# Nanobody mutations at a helical surface of ATP synthase subunit delta

The target was subunit delta of the F-type H+-transporting ATPase from Verrucomicrobiota, or possibly one domain of it. Its binding site was a mainly helical surface, with hydrophobic side chains bordered by basic ones.

Target sequence: MKISRQARRKAKILFRLCLDGEALDPGRVRQVVAALLDQKPRGYLPILQRLRRLIAYRVAENTLSIESAAPLPDEGRSLFSELEARYGAALEKRYSVRPQLIGGMRIQKGSTVWDGSIFQRLQRLESSLA

Starting nanobody: QVQLQESGGGLVQAGDSLRLSCAASGRIDSDYIMGWFRQAPGKEREFVAGISWGDGSTHYADFVKGRFTISRDNVKNTVYLQMNSLKPEDTAVYYCAAGLLFLSARKAGMYAYWGQGTQVTVSS

Co-folded model of the target and the binder:
Amino acid sequence: MKISRQARRKAKILFRLCLDGEALDPGRVRQVVAALLDQKPRGYLPILQRLRRLIAYRVAENTLSIESAAPLPDEGRSLFSELEARYGAALEKRYSVRPQLIGGMRIQKGSTVWDGSIFQRLQRLESSLA
Amino acid sequence: QVQLQESGGGLVQAGDSLRLSCAASGRIDSDYIMGWFRQAPGKEREFVAGISWGDGSTHYADFVKGRFTISRDNVKNTVYLQMNSLKPEDTAVYYCAAGLLFLSARKAGMYAYWGQGTQVTVSS
Repeated sequence: MKISRQARRKAKILFRLCLDGEALDPGRVRQVVAALLDQKPRGYLPILQRLRRLIAYRVAENTLSIESAAPLPDEGRSLFSELEARYGAALEKRYSVRPQLIGGMRIQKGSTVWDGSIFQRLQRLESSLA
Repeated sequence: QVQLQESGGGLVQAGDSLRLSCAASGRIDSDYIMGWFRQAPGKEREFVAGISWGDGSTHYADFVKGRFTISRDNVKNTVYLQMNSLKPEDTAVYYCAAGLLFLSARKAGMYAYWGQGTQVTVSS
């Protein structure tokens, strides 16, 4: 069943309460979700479903990930610290080893990607020869 | 989206009355609550009064003790705070706020929309 216009509007209002300025605040999220689940207003499940999607999208925008071709000595801790100092604290930090990169690393924050891998350099060279 | 604009603040003497107004633009549904909060310098924002938009039920902080009355005009989309017997302790910036009725009426964090505030100063 399609989500109603009222449920979308209420979910946006609730999402606004989850923010501290522009940043998602986990404490506020818990308070808002608890209030919704405690009061169970008419149609609260569609509201909750939409709210969960809004929160998930915002979390993804604030996730910092590092993929390296070979294991980094500190699992990327120093690099995460540098990135957070430059670009602000991340809600989630993810590190993994990905040999398919051949060399170097791929860094991602939300939809922004910095790919310094040998694999990516070869891909760019291949497309420029086309 | 709701936009709120307060008016009616000013400088008055102890014992005087003031009436604050808050004009709302945008859609105000029957499941909204409108409220007044105040913030004195160095203090946290505190609840003063609230009114349920649908049925007109009112809520007051204990310190009001019948001195303040909240009311609404559904046609003008306006909420009012009549403040009588003002004391120097009532000196603060007064904020109009709007939120969903099923959330806590007394917690500022549960109100999604805020005005910019109007200064009330009560001299002794």

Residues are numbered sequentially along each chain, not by an antibody scheme. All structures were computed, and every outcome came from comparing predicted interfaces rather than from measurement.

In the starting model, binder D29 and D31 in CDR1 formed salt bridges with target R9 and K10. CDR3 supplied the packing, with L100, F102 and L103 gathered around target L14, and Y113 against target I13 and R16. Each step introduced several mutations into the best design so far, called the parent.

## Step 1: D31E, L100A, G109P, Y113E

With D to E at position 31, L to A at 100, G to P at 109 and Y to E at 113, the nanobody was predicted to bind less avidly than the parent. It could not be placed reliably. Binder L100 and Y113 had both covered target I13, and a small alanine and a charged glutamate probably replaced that nonpolar surface poorly.

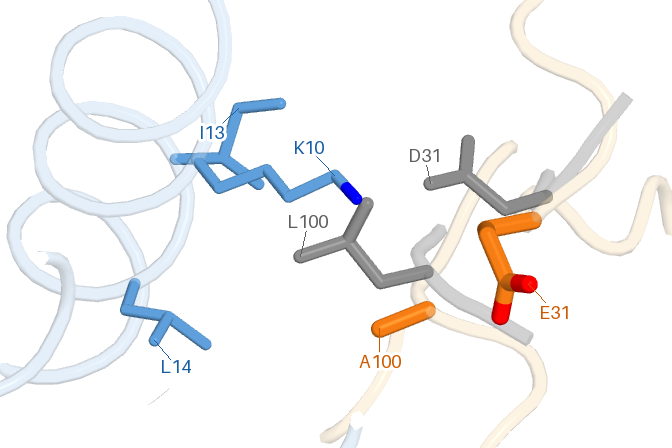
D31E and L100A laid onto the parent's pose near target K10, I13 and L14, with old side chains gray, new ones orange and target residues blue. In every panel, a dashed line is a polar contact in that particular model; the discussion ignores those that don't recur across predictions.

## Step 2: L100F, F102W, K107L

Following L to F at position 100, F to W at 102 and K to L at 107, the modelled complex was more stable, and this design became the parent. Binder F100 still lay against target K10, I13 and L14, while W102 retained L14, L36, Q39 and P41 and also reached A35. Binder L107 grazed target Q31, and L103 shifted from target L14 to V32. Larger rings plausibly filled the hydrophobic patch better, although no mutation was tested alone.

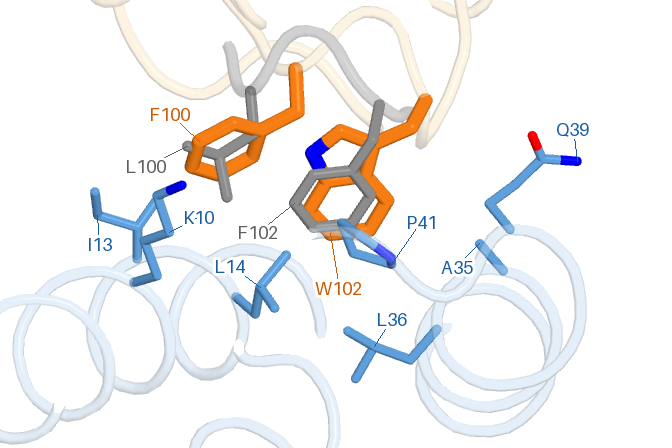
F102W and L100F with target K10, I13, L14, A35 and L36.

## Step 3: L103G, L107F, Y113R

Together, L to G at position 103, L to F at 107 and Y to R at 113 were predicted to strongly disfavor complex formation. No dependable pose emerged. Glycine removed the side chain that had met target V32, while arginine put a positive charge where tyrosine had covered target I13, perhaps too near the basic rim.

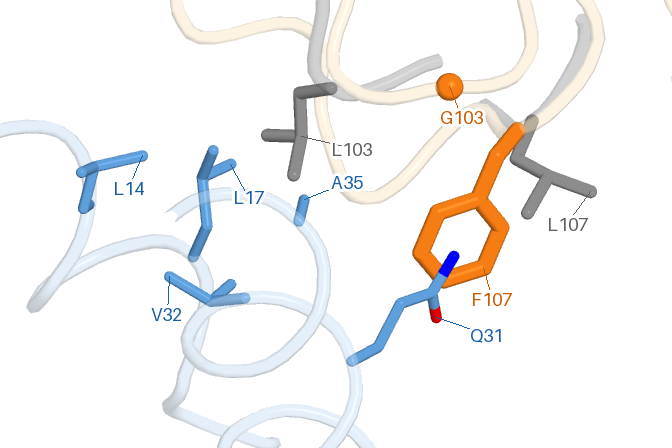
L103G and L107F laid onto the parent's pose near target Q31 and V32.

## Step 4: R27H, D29S, A112G

The computed change in binding for R to H at position 27, D to S at 29 and A to G at 112 was a large decrease. The binder's placement became uncertain. Serine could not preserve the salt bridge to target R9, a loss that may have outweighed any relief of repulsion between that arginine and binder R27.

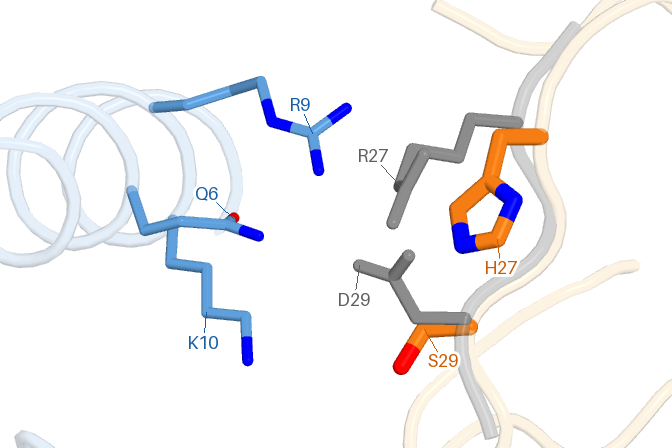
D29S and R27H laid onto the parent's pose near target Q6, R9 and K10.

## Step 5: F100L, W102F, A105P, R106Y

The binder with F to L at position 100, W to F at 102, A to P at 105 and R to Y at 106 was expected to bind less avidly than the parent. Binder residue 102 lost target A35, and L103 returned from target V32 to L14. Positions 105 and 106 made no lasting contact, so the result supported the larger rings, though proline might also have altered the loop.

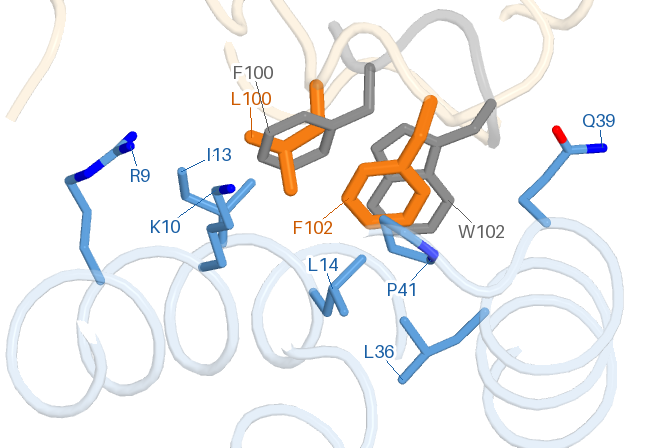
W102F and F100L with target I13, L14, L36 and P41.

## Step 6: R27Q, D31E, L107I

After R to Q at position 27, D to E at 31 and L to I at 107, the predicted complex was about equally stable, and the parent was retained. Binder E31 preserved the salt bridge to target K10, although F100 no longer rested on that lysine. Either acid therefore seemed acceptable. Removing the positive charge beside target R9 brought no evident gain in this combination.

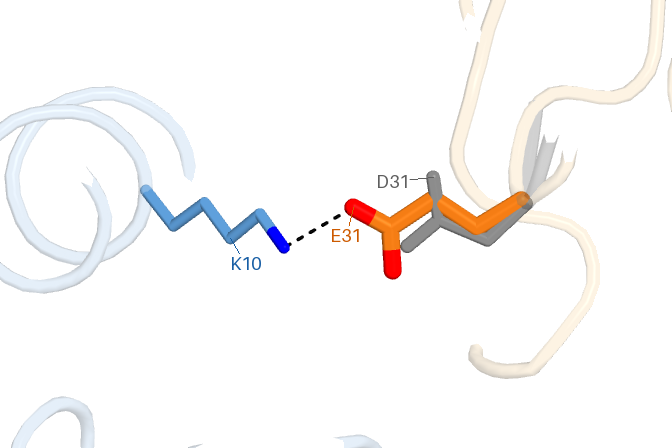
D31E with target K10.

## Step 7: G109S, Y111I, Y113V

In the model, G to S at position 109, Y to I at 111 and Y to V at 113 strongly disfavored complex formation. The pose shifted: binder I111 settled on target I13 and L17, while V113 lost I13. Binder L101 took over target L14, A35 and L36 from W102, and was apparently a poor substitute for its broad ring.

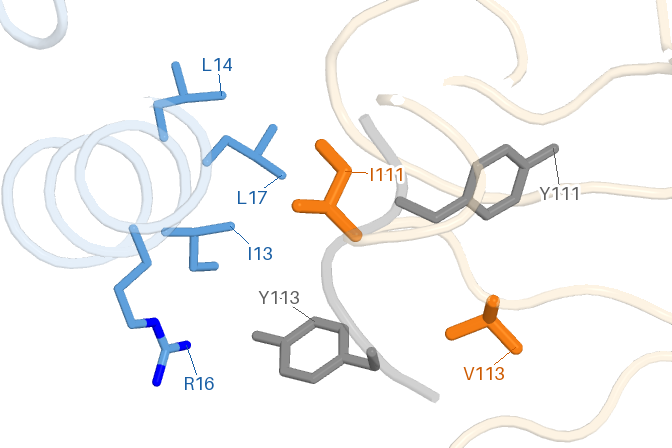
Y111I and Y113V with target I13, R16 and L17.

## Step 8: D29K, D31G, F100I, Y111F

Predicted binding fell sharply with D to K at position 29, D to G at 31, F to I at 100 and Y to F at 111. No reliable arrangement was found. Both acids that had paired with target R9 and K10 were gone, and the new lysine probably added repulsion.

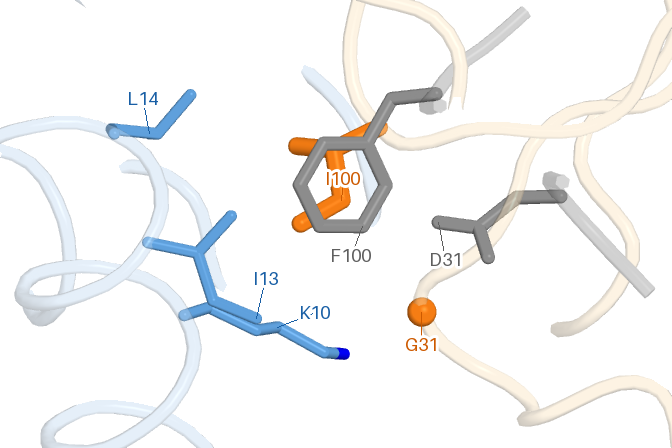
F100I and D31G with target K10, I13 and L14.

## Step 9: D29M, Y32F, G109A, Y111R

Carrying D to M at position 29, Y to F at 32, G to A at 109 and Y to R at 111, the binder was predicted to bind far less avidly than the parent. Its contacts could not be assigned. Methionine offered no charge to pair with target R9, and arginine may have been unwelcome near target L17 and the adjacent R16.

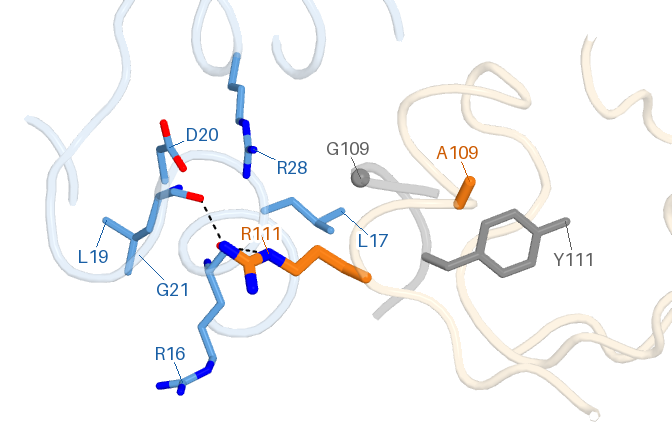
Y111R and G109A with target R16, L17 and R28.

## Step 10: Y32K, W102P, L103H

Following Y to K at position 32, W to P at 102 and L to H at 103, the computed complex was far less stable. Its geometry was uncertain. Proline removed the ring that had spanned the patch around target L14 and L36, and histidine brought polarity where leucine had met target V32. Both plausibly eroded the hydrophobic centre of the interface.

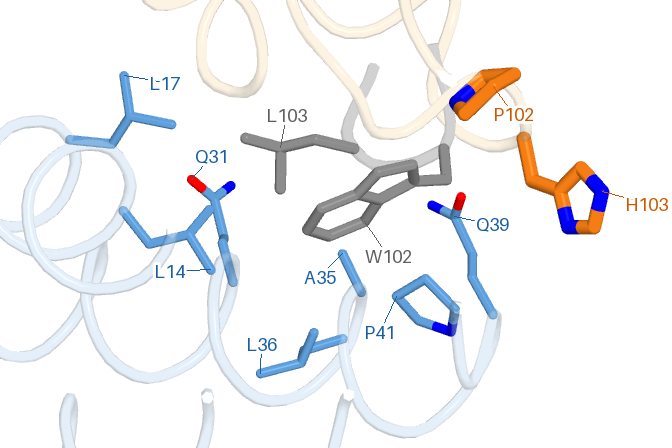
W102P and L103H with target L14, A35, L36 and P41.

## Step 11: D29L, D31E, L107P, Y111E

Combining D to L at position 29, D to E at 31, L to P at 107 and Y to E at 111 was expected to greatly hinder complex formation. The model gave no trustworthy pose. Since E31 had been tolerated in step 6, likelier causes were the lost pairing with target R9, a proline constraining CDR3, or a charge beside target L17.

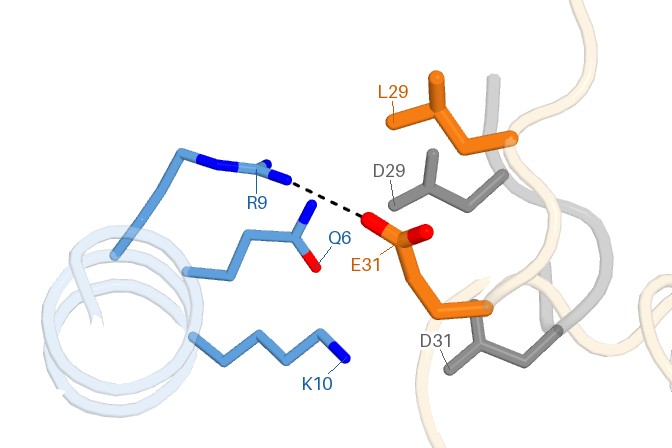
D31E and D29L with target Q6, R9 and K10.

## Step 12: R27V, D29H, W102F, L103A

For R to V at position 27, D to H at 29, W to F at 102 and L to A at 103, the prediction was a large decrease in binding. Placement was again unreliable. Binder F102 had supported a defined pose earlier, which pointed to additional costs, such as losing the acid facing target R9 or the leucine against target V32.

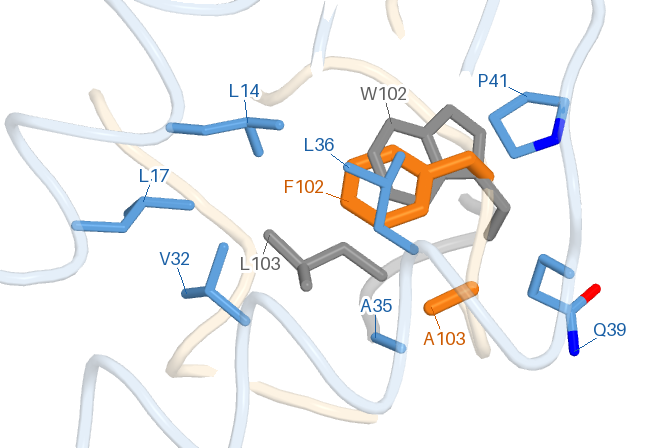
W102F and L103A with target L14, V32, A35 and L36.

## Step 13: L103I, G109M, M110W

With L to I at position 103, G to M at 109 and M to W at 110, the nanobody was expected to bind much less avidly than the parent. It had no clear pose. Binder M110 had rested on target R28 and Q31, with G109 skimming target L17 and R28, so bulkier residues may have crowded this edge.

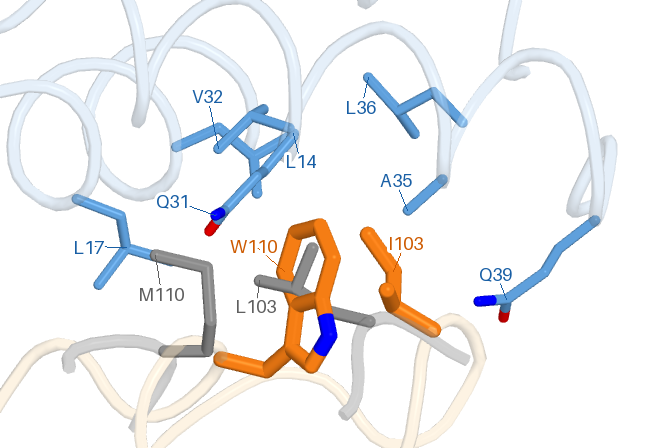
M110W and L103I with target L17, Q31 and V32.

## Step 14: F100Y, L103W, L107K

After F to Y at position 100, L to W at 103 and L to K at 107, the modelled complex was much less stable. The new contacts could not be determined. Binder K107 merely restored the starting residue, so a hydroxyl near target I13 and L14, or an oversized ring at target V32, seemed the more probable cause.

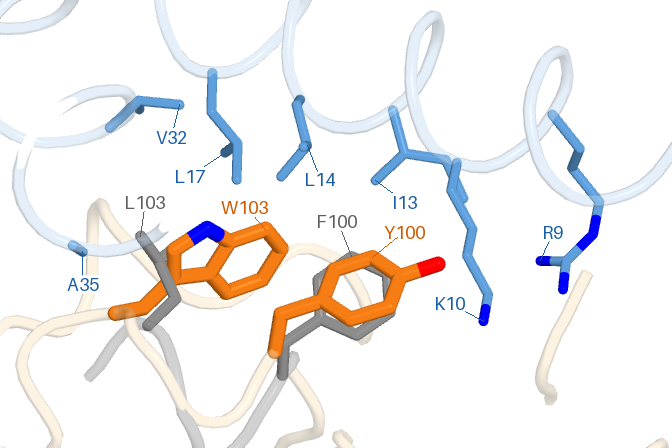
F100Y and L103W with target I13, L14 and V32.

## Step 15: Y32F, M34V, G99T, L101K

Together, Y to F at position 32, M to V at 34, G to T at 99 and L to K at 101 were predicted to favor complex formation, and this design became the parent. Binder F32 still brushed target I13, T99 gained a light contact with target L17, and L103 moved from target V32 to L14. Neither V34 nor K101 engaged the target steadily. These small differences did not clearly explain the gain.

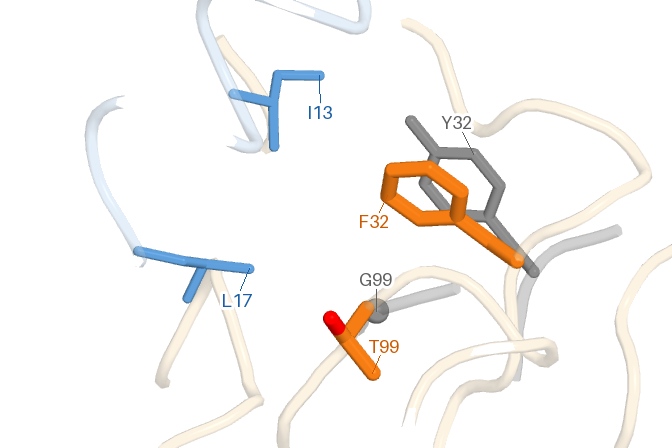
Y32F and G99T with target I13 and L17.

## Step 16: R27H, F32W, F100I, W102M

Computed binding decreased greatly with R to H at position 27, F to W at 32, F to I at 100 and W to M at 102. Binder M102 held target L36 and P41 but lost L14, A35 and Q39, while M110 no longer lay against target R28 and Q31. Although I100 kept the same partners and W32 pressed on target I13, this apparently could not offset the reduced coverage.

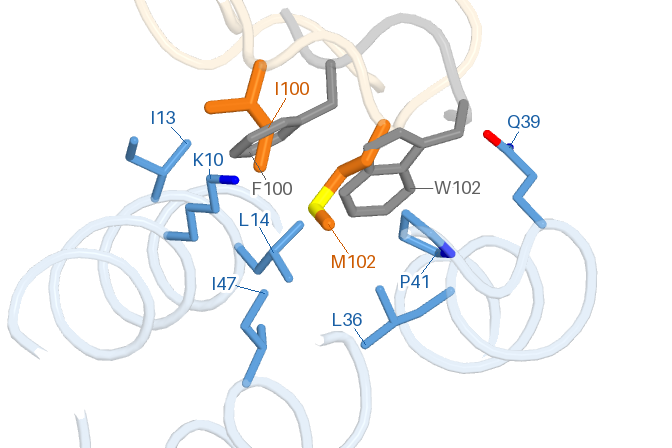
W102M and F100I with target I13, L14, L36 and P41.

## The resulting design

The best design came from step 15 and was predicted to bind far better than the start, with moderate confidence in its interface. It carried F100, W102 and L107 from step 2, together with F32, V34, T99 and K101.

Final sequence: QVQLQESGGGLVQAGDSLRLSCAASGRIDSDFIVGWFRQAPGKEREFVAGISWGDGSTHYADFVKGRFTISRDNVKNTVYLQMNSLKPEDTAVYYCAATFKWLSARLAGMYAYWGQGTQVTVSS

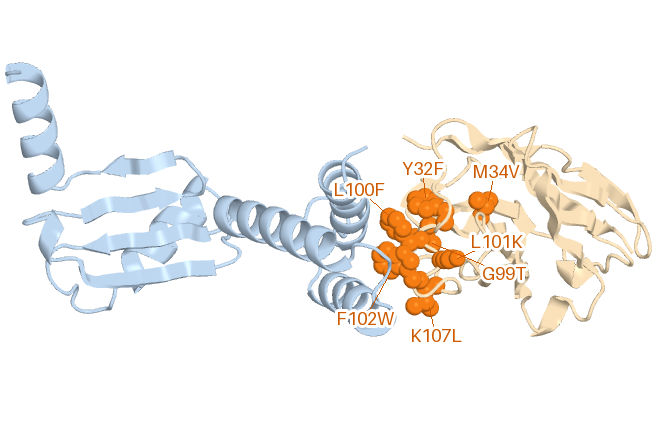
The whole final complex, with the target pale blue, the binder pale orange and side chains differing from the start as orange spheres.

## What the target wanted from a binder

Because mutations came in groups, preferences at single positions remain inferences. The predictions favored an aromatic centre in CDR3, with phenylalanine at 100 against target K10, I13 and L14, and tryptophan at 102 across target L14, A35, L36, Q39 and P41. Around it they favored leucine at 103, methionine at 110 against target R28 and Q31, and tyrosine at 113, which hydrogen-bonded to target R16 in the final model. In CDR1 they favored acids facing target R9 and K10: aspartate at 29, and aspartate or glutamate at 31.

The changes to avoid were those recurring in designs with weaker predicted binding: removing the charge at binder position 29, shrinking the ring at 102, enlarging G109, or replacing L103, Y111 or Y113.